# Tuning a nanobody against a DUF3293 protein

The target is a DUF3293 domain-containing protein from an Acidimicrobiaceae bacterium, and the sequence used may cover just one domain. The site combines a largely hydrophobic stretch of strands, a neighboring helix with both charged residues and alanines, and a short loop.

Target sequence: MREITEELWEEYLTARLDVLLPQGDRVELRDCGTEYFGARSAVVLTAWNPMGEEVDLEENERKNAELAMDLAALSVDFLPCIGSSADTSYREAGFIAFDLDEELAIGLLRKYRQLGYYFALGRTIECRLSDSDEKREVKEISTR

Starting nanobody (VHH): EVQLVESGGGLVQAGGSLRLSCVASGITVSRSVLAWYRQPPGNERDWVATILLDTKYYADSVKGRFTVSRDNAKNTLYLQMNSLEPEDTATYYCWDFWKDIWGQGTLVTVSS

The two are predicted to dock like this:
């Protein structure tokens, strides 16, 4: 599990990133970009399934609650976010954190043993690995 | 298996109060993002309130009248509704954001 396969990259690059707004609506991050939230940049991260290995729901919920407390302690704005595969067979609960310093984001990913995260700047979204300089741009899903 | 079960609905006079409950199983309410929605008769489902850790969000139409809360020991989400008005008549649903799971709903009828 130390090397990301092309198949896993494809799953990451085609994922939906649904953000829950405070007023109850949902938006997909690729459709709106970071300016929608009044932010320059955003990081999408999770504490679910460390190292890409499935764990039980209770552990995932506990770890995500810890991540939310860490984000609150850093005084960054954040909202709930669901990352899911295109066919919805795989879903991870997480958060979108706005204007979070990248070094802090990487520190959180290492604490929760996560392989990567999403970085958004405007409408440009990249999937980045936590332990290397590898990154790939997330492309829009063709709707035509 | 994740399940959400609402209760506490009923008939109440305008100005009255009700407390709705949403008992969860298969998830832990203190670690979840949970919300209340309502669907008035013949209308679309509307957002009411969301709770994320200690942060609570409310629709403008219910601010100051409704309070969302949790009881961790009972694994239950609550909606305290005060100063009820006839336009609050609806079926109320609890919803879990992470699993995208809805309860069956509980009917609240507010009479004038």
């Amino acid at each position: 599990m130390r090397e990301i396969t092309e198949e896993l990259w494809e799953e990451y690059l085609t994922a939906r990133l649904d953000v829950l707004l405070p007023q109850g609506d949902r938006v997909e991050l690729r459709d709106c970009g970071t300016e929608y939230f009044g932010a320059r940049s955003a990081v999408v991260l999770t504490a679910w399934n460390p190292m890409g290995e499935e764990v039980d729901l209770e552990e995932n919920e506990r770890k995500n609650a810890e991540l939310a407390m860490d984000l609150a302690a850093l005084s960054v704005d954040f909202l709930p976010c669901i990352g899911s595969s295109a066919d919805t067979s795989y879903r991870e609960a997480g958060f979108i954190a706005f204007d979070l310093d990248e070094e802090l984001a990487i520190g959180l990913l290492r604490k929760y043993r996560q392989l990567g995260y999403y970085f958004a700047l405007g409408r440009t979204i990249e999937c980045r690995l936590s332990d290397s300089d590898e990154k790939r741009e997330v492309k829009e899903i063709s709707t035509r | 298996e994740v399940q959400l079960v609402e209760s506490g609905g009923g008939l109440v006079q305008a100005g009255g109060s009700l407390r709705l409950s949403c008992v969860a199983s298969g998830i832990t309410v203190s670690r979840s993002v949970l919300a209340w929605y309502r669907q008035p008769p013949g209308n679309e489902r509307d957002w009411v309130a969301t709770i994320l850790l200690d942060t609570k969000y409310y629709a403008d139409s219910v601010k100051g009248r409704f309070t969302v809360s949790r009881d961790n020991a009972k694994n239950t989400l609550y909606l305290q509704m005060n100063s009820l008005e006839p336009e609050d008549t609806a079926t109320y649903y609890c919803w879990d954001f992470w699993k995208d799971i809805w309860g069956q709903g509980t009917l609240v009828t507010v009479s004038s």

Numbering is sequential along each chain and follows no antibody scheme. All structures and outcomes here are computed predictions, not laboratory observations.

Initially, the binder's CDR3 lays Trp95, Phe97 and Trp98 across the strands around target Leu20, Pro80 and Ile82, and its Asp100 forms a salt bridge with target Arg26. CDR1 meets the helix, CDR2 reaches from helix to loop, and framework residues Tyr37 and Trp47 engage target Pro22 through Gly24. Each trial modifies the best design so far, called the parent.

## Trial 1: L53F

L53F is superior to the starting design by the score. At this CDR2 position, leucine touches only target Ala68, whereas phenylalanine also reaches Ala65 and Phe95. Small alanine side chains probably leave room for a flat ring to lie against the helix and extend toward the strands. The replacement is carried forward.

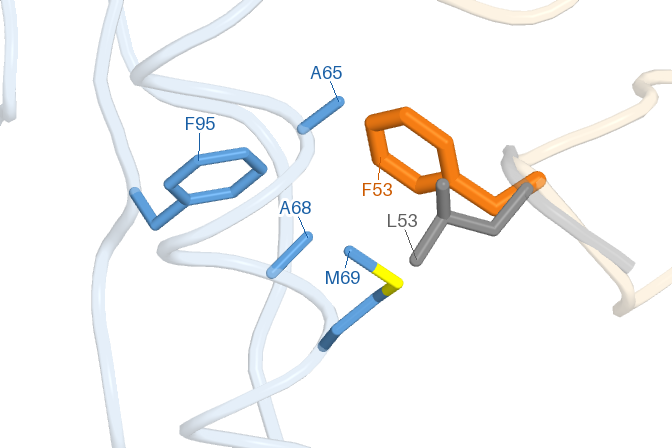
L53F is shown with the old side chain gray, the new one orange, and target Ala65, Ala68, Met69 and Phe95 blue. Throughout, dashed lines are the polar contacts of just the one model drawn; the text goes by what most predictions agree on, which may be fewer bonds.

## Trial 2: D100L

With D100L in CDR3, the design is inferior by the score. The salt bridge to target Arg26 disappears, and leucine only grazes target Arg91. Binder Trp95 also loses its packing and Tyr37 its hydrogen bond, although Trp47 and Thr50 gain contacts with target Pro22. The cost may come from this wider shift as well as the missing charge.

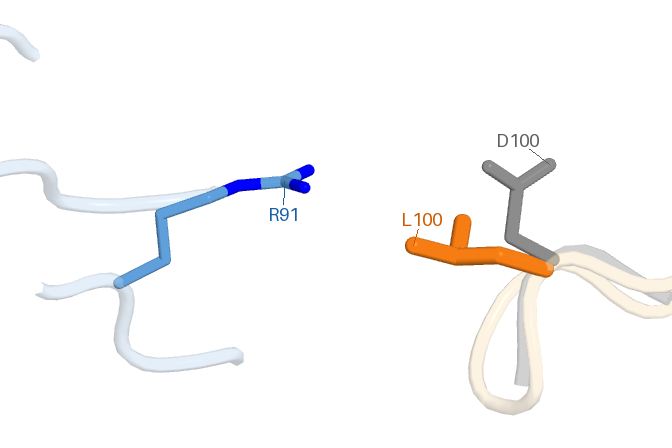
D100L appears beside target Arg91, with the old binder superimposed on the new pose.

## Trial 3: R31N+T50I+W98M+K99D

R31N+T50I+W98M+K99D is far inferior to the parent by the score. The variant cannot be placed reliably, so its contacts are unknown. In the parent, Arg31 and Lys99 rest on the target helix, Thr50 skims the loop, and Trp98 covers target Pro80, Ile82, Ala93 and Phe95. Losing that broad ring is one plausible cause among several.

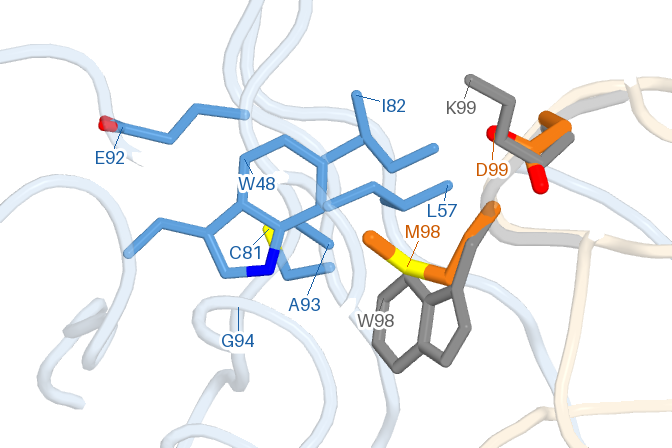
W98M and K99D are overlaid on the parent's pose near target Leu57, Ile82 and Ala93.

## Trial 4: R31E+V33Y+T50Y+W98T

By the score, R31E+V33Y+T50Y+W98T is inferior. No dependable pose emerges. Judging from the parent, it puts a negative charge near target Glu61, adds bulk beside target Pro80 and Pro22, and removes the binder's Trp98 ring from the strands. Any of these could contribute.

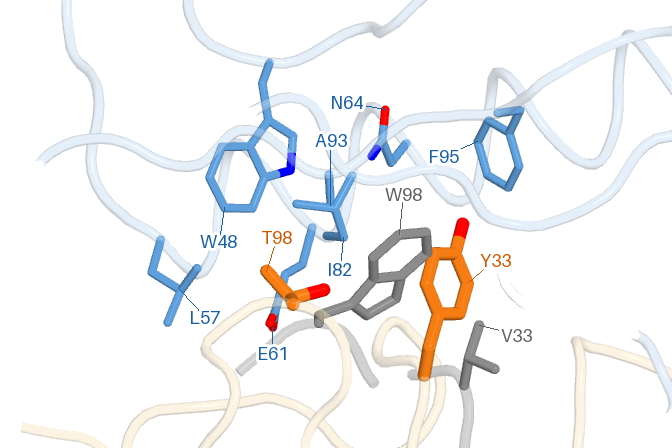
W98T and V33Y are drawn with target residues including Glu61, Ile82, Ala93 and Phe95.

## Trial 5: W98L

W98L alone is far inferior by the score. Leucine keeps this CDR3 position hydrophobic, yet the binder's placement becomes uncertain. A short, branched side chain presumably cannot span target Pro80, Ile82, Ala93 and Phe95 as tryptophan does, which suggests that size and shape matter here.

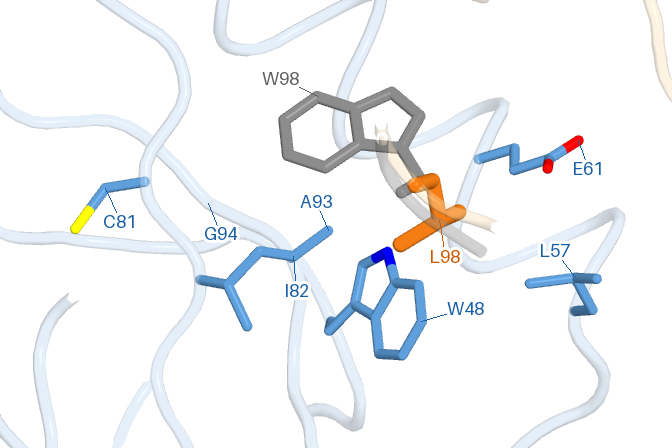
W98L is shown with target Trp48, Cys81, Ile82 and Ala93.

## Trial 6: Y57G

The CDR2 replacement Y57G leaves the design far inferior by the score. The parent's tyrosine lies against target Pro22, and the variant has no trustworthy pose. Glycine both removes the side chain and makes the backbone more flexible, effects this trial cannot separate.

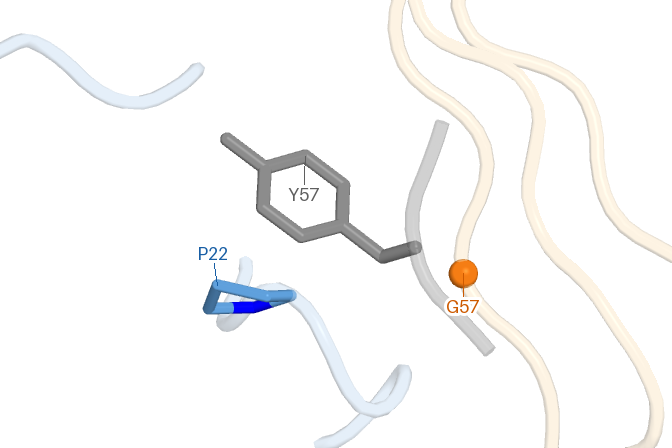
Y57G is shown next to target Pro22.

## Trial 7: Y57S

Y57S is about level with the parent by the score. Serine hardly reaches target Pro22, and binder Arg31 loses its contact with target Ala65, at little apparent cost. The ring therefore seems dispensable, and glycine's penalty more likely reflects a loosened backbone. The parent keeps Tyr57.

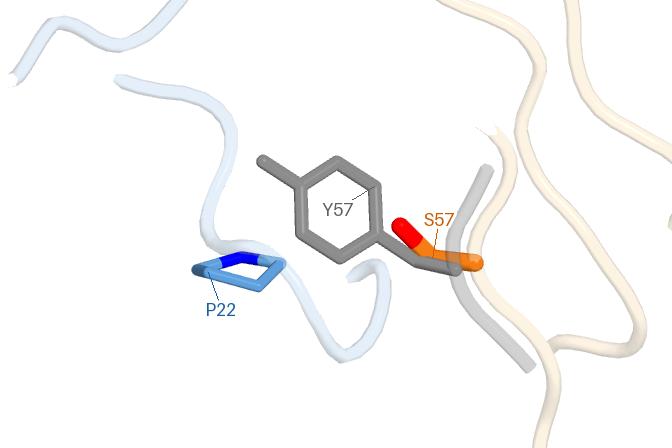
Y57S is drawn alongside target Pro22.

## Trial 8: V33F+F53K+Y57K+D100S

Together, V33F+F53K+Y57K+D100S proves far inferior by the score. With no reliable pose, only the parent's contacts offer clues. The replacements put lysines where rings meet nonpolar target residues, enlarge the side chain against target Pro80, and remove the charge paired with target Arg26. Their separate costs are unknown.

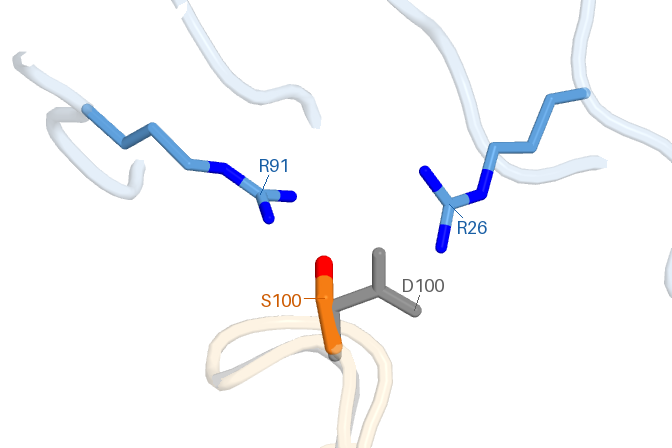
D100S is overlaid on the parent's pose beside target Arg26 and Arg91.

## Trial 9: Y57H+F97Y+W98Q+D100F

Y57H+F97Y+W98Q+D100F is far inferior by the score, and its binding geometry is unresolved. The parent's Phe97 and Trp98 together cover target Leu20, Pro80, Ile82, Ala93 and Phe95, a surface that may suit more polar side chains poorly. The binder also gives up Asp100's charge and alters the ring facing target Pro22, so no one replacement can be blamed.

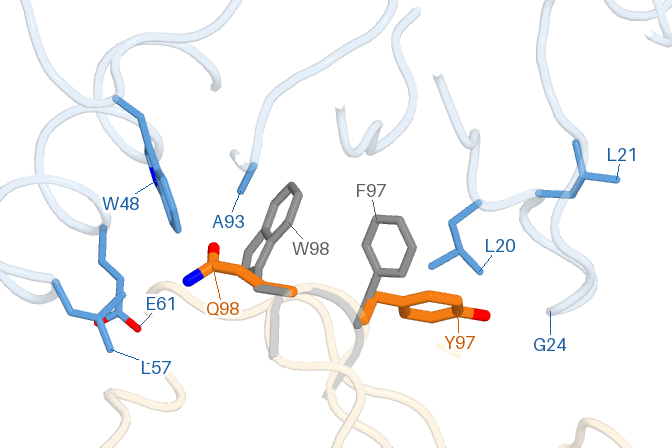
W98Q and F97Y are placed on the parent's pose with target Leu20, Trp48 and Ala93.

## Trial 10: L52F

L52F makes the design far superior by the score. The new CDR2 ring keeps leucine's contact with target Pro80 and adds target Phe78. Meanwhile, binder Trp98 trades its packing on Pro80 for a hydrogen bond to the backbone of target Cys81. Fuller coverage of the hydrophobic strand is a likely reason for the gain. This variant, carrying Phe52 and Phe53, becomes the parent.

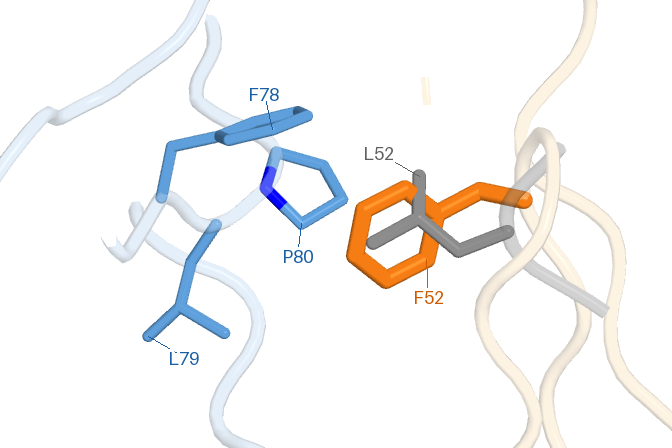
L52F is shown with target Phe78, Leu79 and Pro80.

## Trial 11: V29L+S32A+L34M+W98Y

By the score, V29L+S32A+L34M+W98Y is superior to the parent. Binder Tyr98 lies against target Pro80, Ile82 and Ala93, retains the hydrogen bond from its own backbone to target Arg91, and bonds to the target backbone at Gly94 instead of Cys81. Binder Lys99 leaves target Leu57 for a salt bridge with Glu61.

None of the three new CDR1 residues touches the target consistently, though they might shape the loop, so the credit belongs to the set. All four are carried forward.

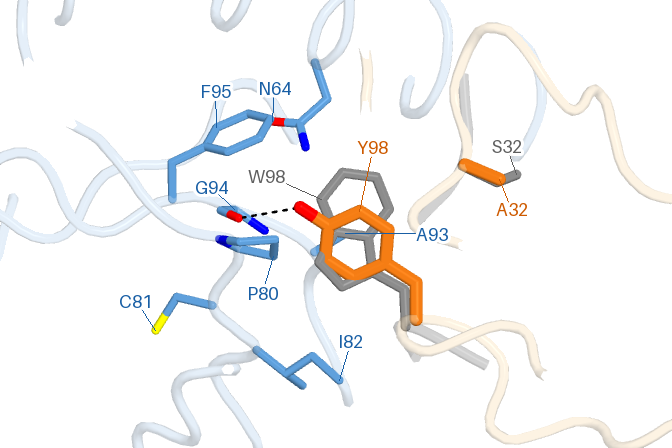
W98Y and S32A appear with target Pro80, Ile82, Ala93 and Gly94.

## Trial 12: R31M

R31M is far inferior to the new parent by the score. In CDR1, Arg31 lies along target Glu61, Arg62 and Ala65 and forms a salt bridge with Glu58. Methionine merely brushes Ala65. A long, positively charged side chain appears to suit this acidic part of the helix, despite the like charge of target Arg62 nearby.

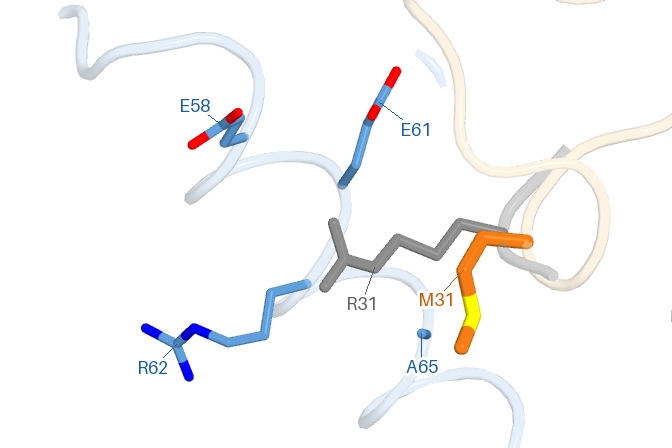
R31M is drawn with target Glu58, Glu61, Arg62 and Ala65.

## Trial 13: R31D+F52A+W95V+Y98I

The combination R31D+F52A+W95V+Y98I comes out far inferior by the score. It yields no credible pose. It reverses the charge facing target Glu58 and strips three rings from the strands, including binder Trp95, which covers target Leu20 and Arg26. Lost packing and charge repulsion could both play a part.

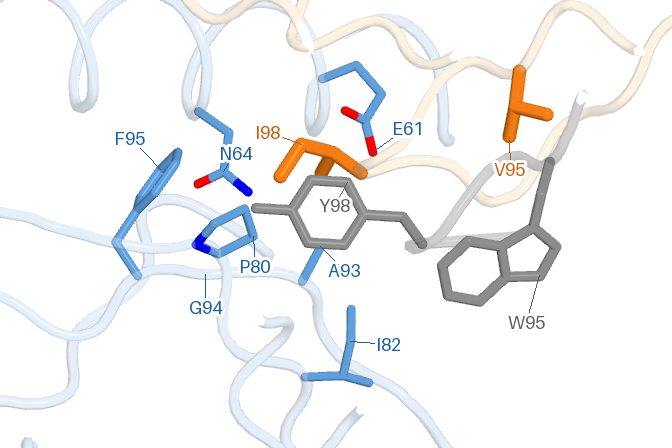
Y98I and W95V are shown with target Pro80, Ile82, Ala93 and Phe95.

## Trial 14: R31K+F52H+F53I+D100S

With R31K+F52H+F53I+D100S, the design is far inferior by the score. Its contacts cannot be assigned. Binder position 31 stays positive, and Asp100 only grazes the target in this parent, so suspicion falls partly on losing both CDR2 phenylalanines. Lysine may also be a poor substitute for arginine's broad, flat charged group.

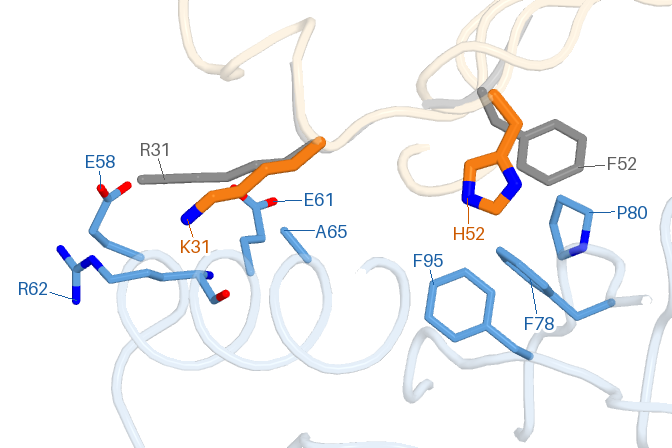
R31K and F52H are overlaid on the parent's pose near target Glu58, Glu61, Phe78 and Pro80.

## Trial 15: F52D

F52D is far inferior by the score. Aspartate retains contact with target Pro80 but loses Phe78 and Leu79. Binder Phe53 also slips off target Ala65, and binder Tyr57 off target Leu79. A restored salt bridge from binder Asp100 to target Arg26 does not compensate, probably because a small, charged side chain is poorly matched to this nonpolar patch.

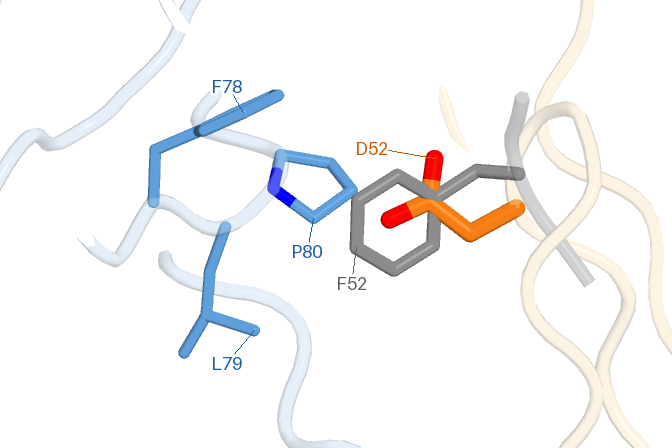
F52D appears beside target Phe78, Leu79 and Pro80.

## Trial 16: Y98F

Y98F and the parent are roughly equal by the score. Phenylalanine loses the hydrogen bond to target Gly94, keeps the other contacts and adds target Phe95. This suggests that the ring matters more than the hydroxyl, or that the extra packing offsets the lost bond. Tyr98 stays in the parent.

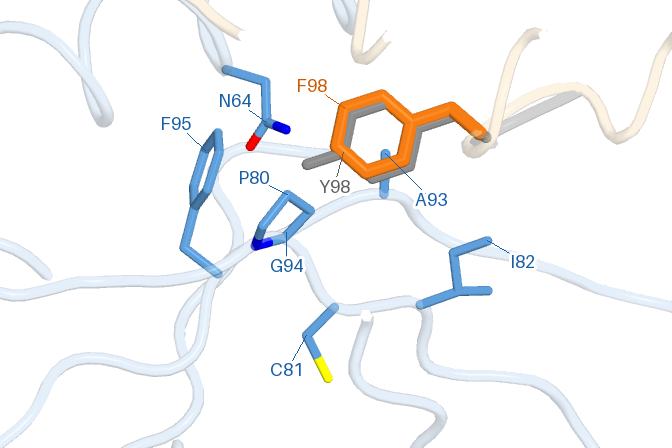
Y98F is shown with target Pro80, Ile82, Gly94 and Phe95.

## Trial 17: R31F+Y57M+F97W+Y98L

By the score, R31F+Y57M+F97W+Y98L is far inferior. The variant has no well-defined placement. Removing the binder's Arg31 and putting leucine at 98 both echo costly single replacements. The effects of a larger ring near target Leu20 and of methionine near target Pro22 cannot be separated from those.

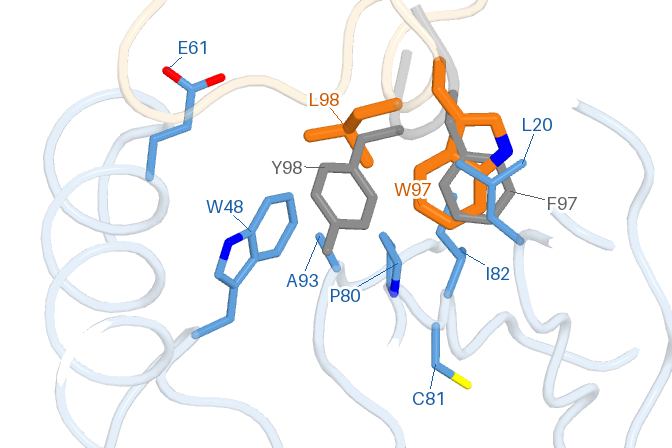
F97W and Y98L are drawn with target Leu20, Pro80, Ile82 and Ala93.

## Trial 18: F97P

F97P gives a design far inferior by the score. The parent's Phe97 spans target Leu20, Arg26, Pro80, Cys81 and Ile82, while proline reaches only Leu20. Binder Arg31 also loses its salt bridge and much of its helix packing, although Thr50 gains a hydrogen bond to the backbone of target Pro22. Removing the ring and constraining CDR3 may shift the whole binder.

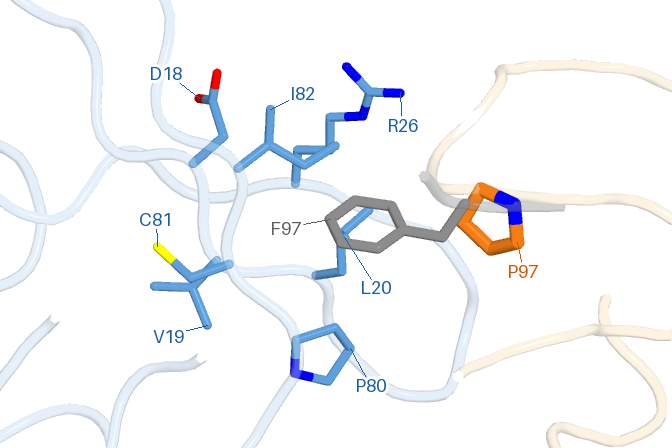
F97P is shown with target Leu20, Arg26, Pro80, Cys81 and Ile82.

## The final design

The best design comes from trial 11 and carries V29L+S32A+L34M+L52F+F53's original replacement L53F, together with W98Y. It is far superior to the start by the score, and its interface is predicted with confidence.

Final sequence: EVQLVESGGGLVQAGGSLRLSCVASGITLSRAVMAWYRQPPGNERDWVATIFFDTKYYADSVKGRFTVSRDNAKNTLYLQMNSLEPEDTATYYCWDFYKDIWGQGTLVTVSS

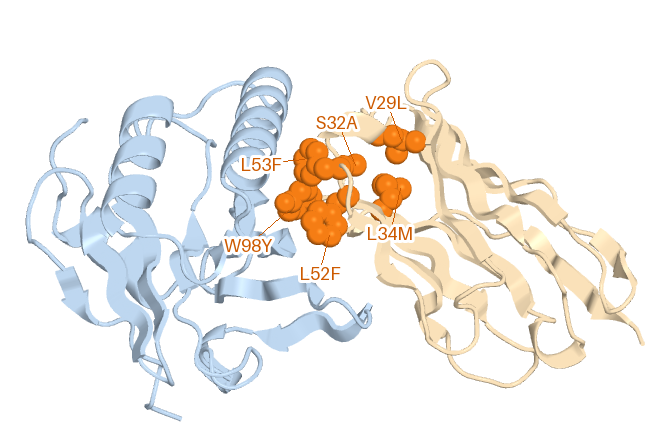
The whole final complex shows the target in pale blue and the binder in pale orange, with side chains that differ from the start as orange spheres.

## What this target wants from a binder

The predictions favor aromatic coverage of the surface around target Pro80. In CDR2, phenylalanine outperforms leucine at both 52 and 53, reaching target Phe78 from one and the helix alanines and Phe95 from the other. In CDR3, they favor keeping Phe97 and an aromatic residue at 98, where tyrosine and phenylalanine do about equally well.

At the helix, modelled binding is best with binder Arg31 facing target Glu58. Binder Lys99 pairs with target Glu61, and binder Val33, Tyr37, Trp47 and Trp95 complete the predicted interface, though none of these five is tested alone. Position 57 tolerates serine in the parent where it is tried.

The predictions argue against aspartate at binder position 52, glycine at 57, proline at 97, methionine at 31, and leucine at 98 or 100. Hydrophobicity alone seems insufficient: the favored pattern is flat rings on the nonpolar surface and positive charge toward the helix glutamates.